# Side-chain swaps in a nanobody against a bacterial MPN domain-containing protein

The target is a bacterial MPN domain-containing protein: MSKYRKYPLEILKVSESIHGIPMSSPEKVYEYMKTEALADREIFWVLHINNKNKIVKKEMTAMGTVNSCAVVPGIVLRSVVANGVPCIVTVHNHPSGDPAPSQEDRNLWRSLSEGCKLLGITLVDNIIIGTSSYYSETESRERR

The starting nanobody, numbered sequentially rather than by an antibody scheme, is: EVQLVESGGGLVQAGGSLRLSCVASGITVSINTMAWYRQPPGNERDWVATIARNVLLYADSVKGRFTVSRDNAKNTLYLQMNSLEPEDTATYYCWDRNNDIWGQGTLVTVSS

Modelled complex:
């Protein structure tokens, strides 16, 4: 499968530095991820959370080309199952700096939520990081 | 059918404590993602805390003062509220994310 070969270097140092970091709030996730908002392209990450509520893996699952970031839900969930964690959080940036979710973001989150439900994986939150702020689906009053 | 019934609200002095309960029927609290929200008078509903499997999340405004928990034998979600401040005055709602069902709410008033 060659769709990820253009980006062979995962940020393994970030994964090592977040080992044991408690998943306690959306703001904590933003603080750990906010430098990633500086990317000139849309990047999608999945944080893997173990049964002791610790972030144990940060996985970059998509990077935008030209005008978009394509997330493959099957690849996301396959990796989560393979790693055997009970919980995840998704994070992506908007290069514009505006963390407001698009309809496409909401559609993806819905698809991921349904897949997580089927596989017994808890999707804890979906977070968009912007230049100086973030959006958390958990914190949003629009979640109706 | 799913029902959520909140209780335990009331009038309390600043610095005091209350424990809210949300009794569930038609679901299993230990399996579902459950949350507390609050609506201050004249304002929009704000997120307070979530319990998702083993993950506990708290809004920054309540972190260290509030604790979400559950009693699986009673199928009940709890919110322990300590060191209450007037800004905590709100109607508190229990929410089942899996079914998108809300309780009717319980009013907490914190006087100075």
């Amino acid at each position: 499968m060659s769709k990820y070969r253009k980006y062979p270097l995962e940020i393994l140092k970030v994964s090592e530095s977040i080992h044991g970091i408690p998943m306690s709030s959306p703001e904590k996730v933003y603080e750990y991820m906010k430098t990633e908002a500086l990317a000139d392209r849309e990047i999608f990450w999945v944080l893997h959370i173990n049964n002791k509520n610790k972030i144990v893996k940060k996985e970059m699952t998509a990077m935008g080309t030209v005008n978009s970031c394509a997330v493959v839900p099957g690849i996301v969930l396959r990796s989560v199952v393979a790693n055997g964690v009970p919980c995840i959080v998704t994070v992506h940036n908007h290069p514009s700096g505006d963390p407001a979710p698009s309809q496409e973001d909401r559609n993806l989150w819905r698809s991921l939520s349904e897949g997580c439900k089927l596989l017994g994986i808890t999707l804890v939150d979906n977070i968009i990081i912007g230049t100086s702020s973030y959006y958390s689906e958990t914190e949003s009053r629009e979640r109706r | 059918e799913v029902q959520l019934v909140e209780s335990g609200g009331g009038l309390v002095q600043a610095g005091g404590s209350l424990r809210l309960s949300c009794v569930a029927s038609g679901i299993t609290v230990s399996i579902n993602t459950m949350a507390w929200y609050r609506q201050p008078p004249g304002n929009e509903r704000d997120w307070v805390a979530t319990i998702a499997r083993n993950v506990l999340l708290y809004a920054d405004s309540v972190k260290g003062r509030f604790t979400v928990s559950r009693d699986n034998a009673k199928n009940t979600l709890y919110l322990q509220m300590n060191s209450l401040e007037p800004e905590d005055t709100a109607t508190y709602y229990c929410w089942d994310r899996n079914n998108d069902i809300w309780g009717q709410g319980t009013l907490v008033t914190v006087s100075s």

All structures and outcomes described here are model predictions, not experimental results.

## CDR2 and Arg97 of CDR3

The first variant swaps the binder's alanine 52 to tyrosine and asparagine 54 to aspartate. Against the starting design, which serves as the template, it is predicted to be a far poorer binder. Ala52 originally rests against target Val124, while Asn54 grazes target Asn51 and Asn53. The variant has no reliable placement. A tyrosine ring may be too bulky for the alanine's space, although the new negative charge could also contribute.

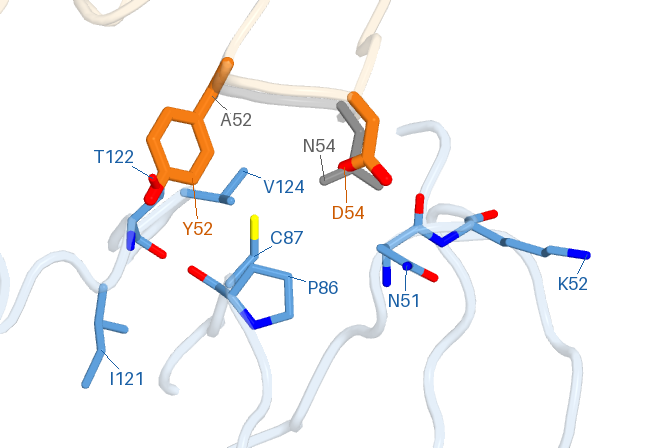
Alanine 52 to tyrosine and asparagine 54 to aspartate, laid onto the template's pose, with old side chains gray, new ones orange and target residues, including Asn51 and Val124, blue. These views use one predicted model apiece and draw its polar contacts as dashes; the description keeps to bonds found in a majority of the models.

Swapping arginine 53 to glycine and leucine 57 to threonine amounts to a large downgrade in predicted binding. In the template, Arg53 hydrogen-bonds to target Thr122 and the backbone of target Pro86 and Gly120, and Leu57 lies against target Met23, Ser24 and Val124. No dependable complex emerges. Glycine has no side chain to donate those bonds and threonine offers less nonpolar surface, so either could be responsible.

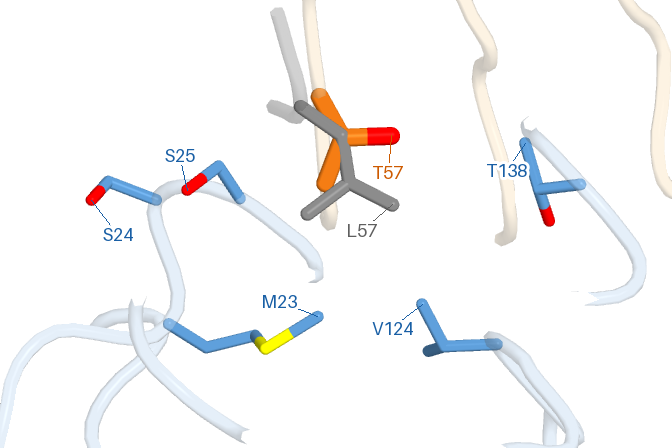
Leucine 57 to threonine, beside target Met23, Ser24 and Val124.

With arginine 53 to serine and arginine 97 to tyrosine, the modelled interaction is greatly weakened. Both arginines normally bond to the target's main chain, Arg97 reaching target Leu123 and Val124. The variant's position is uncertain, but serine is probably too short, and tyrosine too differently shaped, to reproduce these bonds.

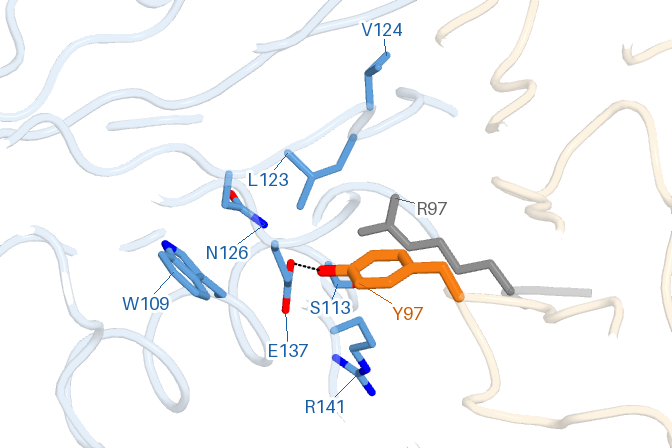
Arginine 97 to tyrosine, near target Leu123, Val124 and Glu137.

With asparagine 54 to valine and leucine 57 to methionine in place, the nanobody is expected to bind far better. Val54 packs against target Asn51 and Asn53, which the asparagine only brushes. Met57 keeps the leucine's partners and adds target Ser25 and Thr138, while the binder's Tyr37 gains a hydrogen bond to target Arg143. Methionine's longer, flexible chain plausibly follows this surface more closely, though the credit cannot be divided between the swaps. This variant becomes the template.

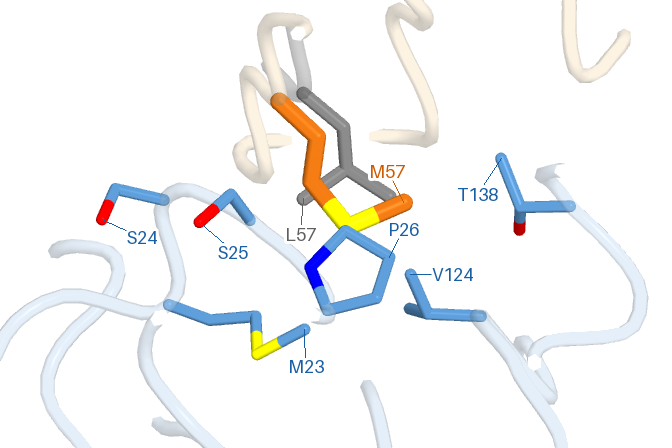
Leucine 57 to methionine, among target Met23, Ser25, Val124 and Thr138.

In the computed complex, a variant with valine 55 to lysine and aspartate 100 to serine binds far less favorably than the new template. Val55 sits among target Met23, Ile49, Asn53, Cys87 and Val124, whereas Asp100 in CDR3 hardly reaches target Arg144. The variant cannot be placed with confidence. Introducing a charge into the largely nonpolar site of Val55 seems the likelier cause.

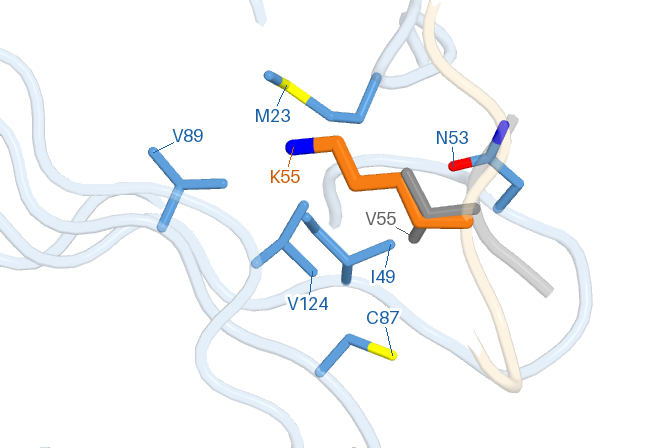
Valine 55 to lysine, laid onto the template's pose beside target Met23, Ile49, Cys87 and Val124.

Swapping valine 54 to leucine and arginine 97 to histidine is predicted to leave a much poorer binder than the template. No convincing pose remains. Histidine may fall short of the backbone of target Leu123 and Val124, to which arginine bonds, and leucine may crowd target Asn51 and Asn53, where valine fits.

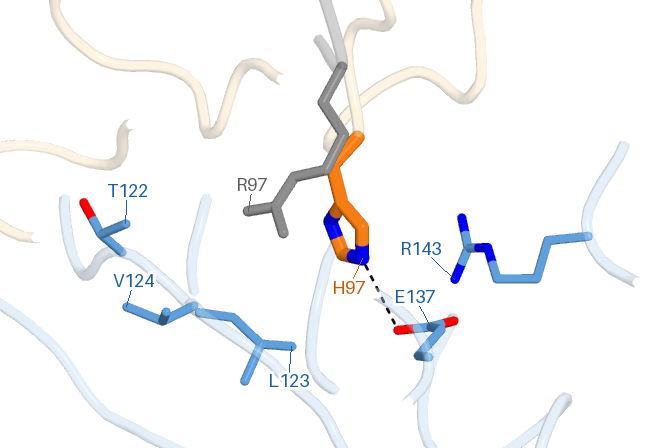
Arginine 97 to histidine, near target Thr122, Leu123 and Val124.

## The contacts at target Ser24 and Asn51

The pairing of tyrosine 58 to lysine with aspartate 100 to serine is a predicted downgrade to binding. Lys58 retains the tyrosine's main-chain hydrogen bond with target Ser24, while Ser100 lacks even the aspartate's faint contact. Elsewhere, the binder's Arg97 gains a salt bridge with target Glu137, but Tyr37 loses its bond to target Arg143 and Arg53 its packing against target Pro86. The cost may therefore be indirect.

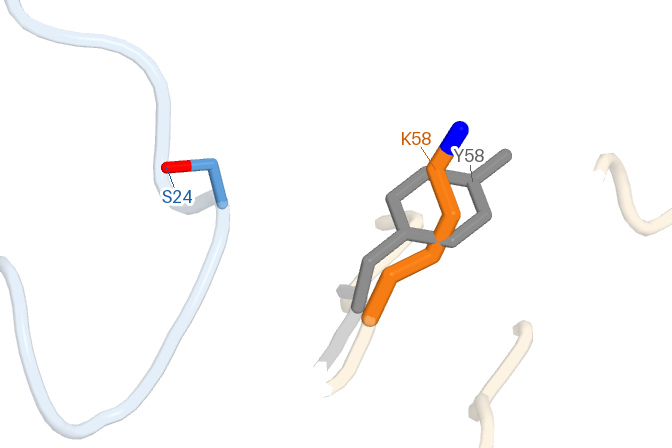
Tyrosine 58 to lysine, beside target Ser24.

In the variant with valine 54 to glutamine and tyrosine 58 to alanine, the computed interaction is weakened. Gln54 keeps the packing against target Asn51 but not Asn53, and Ala58 only skims target Ser24, without the main-chain bond. The binder's Ile31 and Thr33 gain hydrogen bonds, but Met57 parts from target Thr138, and Tyr37 and Trp95 from target Arg143. Since alanine has the same backbone groups as tyrosine, the missing bond suggests a small rearrangement of the loop.

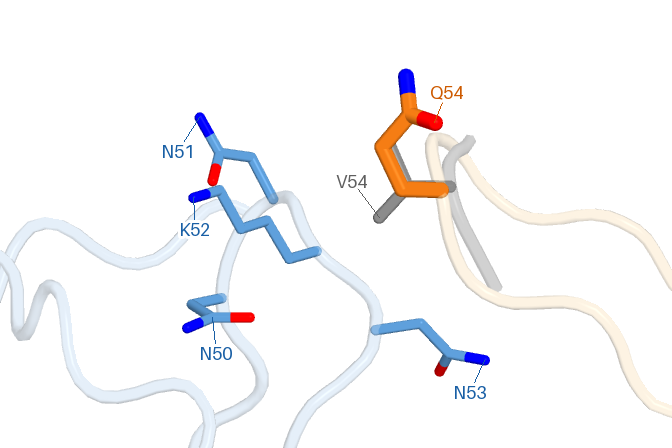
Valine 54 to glutamine, beside target Asn51, Lys52 and Asn53.

## CDR2 against target Val124 and Thr122

Carrying alanine 52 to leucine and valine 54 to leucine, the nanobody is expected to bind far worse. In the template, Ala52 lightly touches target Cys87, Thr122 and Val124, and Val54 meets target Asn51 and Asn53. The variant has no trustworthy pose. Light contact need not mean spare room: both enlargements of Ala52 fare badly, although each comes with a swap at position 54.

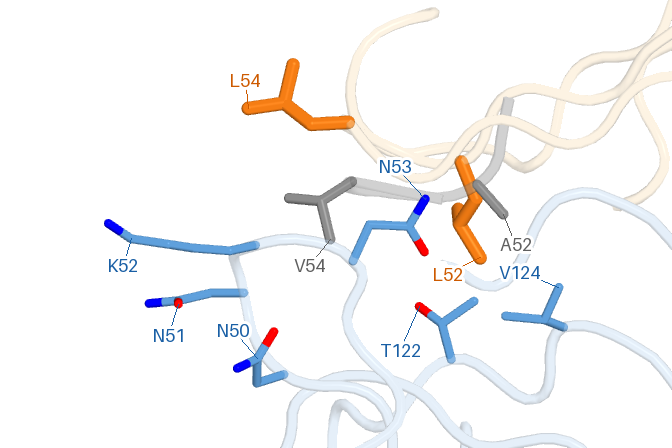
Alanine 52 to leucine and valine 54 to leucine, laid onto the template's pose near target Asn51, Asn53, Thr122 and Val124.

When modelled with the target, the variant with leucine 56 to isoleucine and methionine 57 to threonine binds much less favorably than the template. Leu56 makes only glancing contacts, whereas Met57 spans target Met23, Ser24, Ser25, Val124 and Thr138. The new arrangement is unresolved, but losing the methionine's reach is the more plausible explanation.

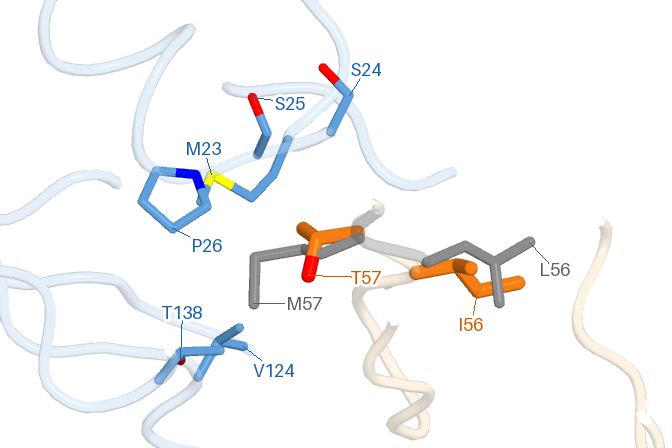
Leucine 56 to isoleucine and methionine 57 to threonine, laid onto the template's pose near target Met23, Ser24, Val124 and Thr138.

Against the template, threonine 50 to leucine with arginine 53 to lysine is predicted to give a better binder. Lys53, also a long, positively charged donor, preserves the arginine's hydrogen bonds to target Pro86, Gly120 and Thr122, along with its packing. Leu50 grazes target Thr138, as the threonine does, and now Val124 too.

Nearby, the binder's Met57 extends to target Pro26 and Asp125. Its Tyr37 trades the bond to target Arg143 for packing against target Arg141, and its Glu44 loses packing and a salt bridge with that same Arg141. The swapped residues' own contacts do not clearly explain the gain, which may reflect closer seating around Met57. Both swaps are carried into the template.

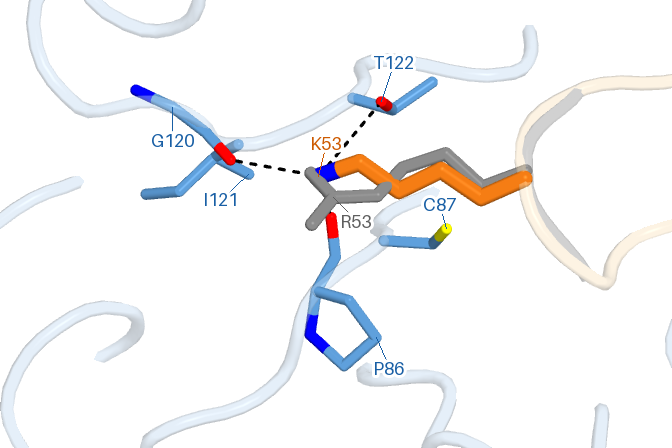
Arginine 53 to lysine, beside target Pro86, Cys87, Gly120 and Thr122.

Swapping valine 54 to serine and methionine 57 to threonine represents a large downgrade in modelled binding. Ser54 gains a hydrogen bond to the backbone of target Asn51 but gives up target Asn53. Thr57 still meets target Met23, Ser24 and Ser25, yet no longer reaches Pro26, Val124, Asp125 or Thr138, and the binder's Val55 slips from target Met23 and Ile49 toward Asn53. The added polar bond apparently cannot repay so much lost packing.

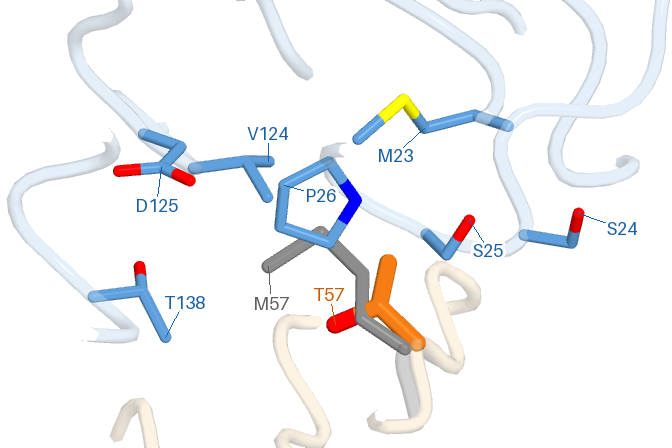
Methionine 57 to threonine, among target Met23, Pro26, Val124, Asp125 and Thr138.

With leucine 50 to valine and lysine 53 to tyrosine, the predicted interaction is severely weakened. Tyr53 lies against target Pro86 and Cys87 but makes none of the lysine's hydrogen bonds, and Val50 brushes only target Thr138. The nanobody shifts, separating its Val55 from target Cys87 and its Met57 from target Asp125 and Thr138. Together with the glycine and serine variants, this suggests that a long, flexible donor at position 53 anchors the loop.

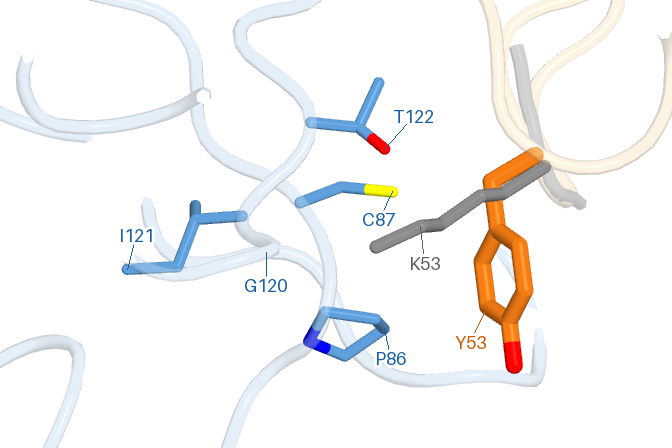
Lysine 53 to tyrosine, beside target Pro86, Cys87, Gly120 and Thr122.

## The surfaces around target Met23, Ser24 and Arg141

With tyrosine 58 to serine and aspartate 100 to glutamate in place, the nanobody is expected to bind worse. Ser58 keeps the main-chain bond with target Ser24. In this template, however, Asp100 forms a salt bridge with target Arg141, and Glu100 finds no lasting partner despite its identical charge. The binder's Arg97 gains packing against target Val124, but Lys53, Val54 and Met57 lose their respective bond or packing with target Pro86, Asn53 and Asp125. Either swap might underlie this loosening.

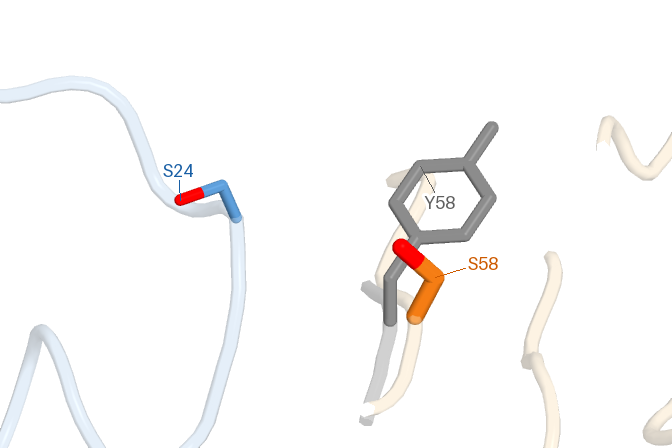
Tyrosine 58 to serine, beside target Ser24.

In the predicted complex, the variant with valine 55 to tryptophan and methionine 57 to serine binds far less favorably than the template. It yields no credible binding geometry. Tryptophan probably overfills the valine's site among target Met23, Ile49, Cys87 and Val124, while serine is too small to cover the methionine's surface.

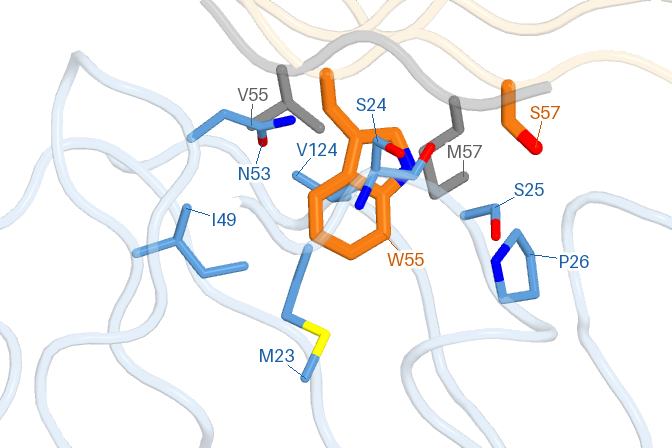
Valine 55 to tryptophan and methionine 57 to serine, near target Met23, Ile49, Val124 and Pro26.

## The interface as a whole

The best design combines threonine 50 to leucine, arginine 53 to lysine, asparagine 54 to valine and leucine 57 to methionine, and is predicted to bind far better than the start. Its sequence is: EVQLVESGGGLVQAGGSLRLSCVASGITVSINTMAWYRQPPGNERDWVALIAKVVLMYADSVKGRFTVSRDNAKNTLYLQMNSLEPEDTATYYCWDRNNDIWGQGTLVTVSS

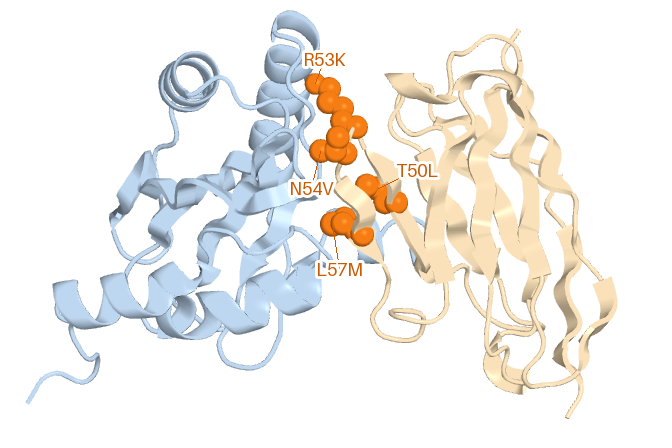
The final complex, with the target pale blue, the binder pale orange and side chains that differ from the start as orange spheres.

The predictions favor a closely fitted CDR2, although paired swaps make each preference an inference. Binder position 53 suits a long, positive donor for target Thr122 and the backbone of Pro86 and Gly120. Compact valines suit position 54, against target Asn51 and Asn53, and position 55, in the nonpolar site by target Ile49. Position 57 suits methionine, which reaches from target Met23 to Thr138, while position 52 is best kept small and position 50 accepts leucine.

Around this core, the favored binder retains Tyr58 at target Ser24, Arg97 at the backbone of target Leu123 and Val124, and Asp100 at target Arg141. Its framework residues Tyr37 and Trp47, never varied, meet target Thr138. The predictions argue against added bulk at binder positions 52, 54 and 55, charge at 55, short polar side chains at 57, and swaps that remove the long hydrogen-bond donors at 53 and 97.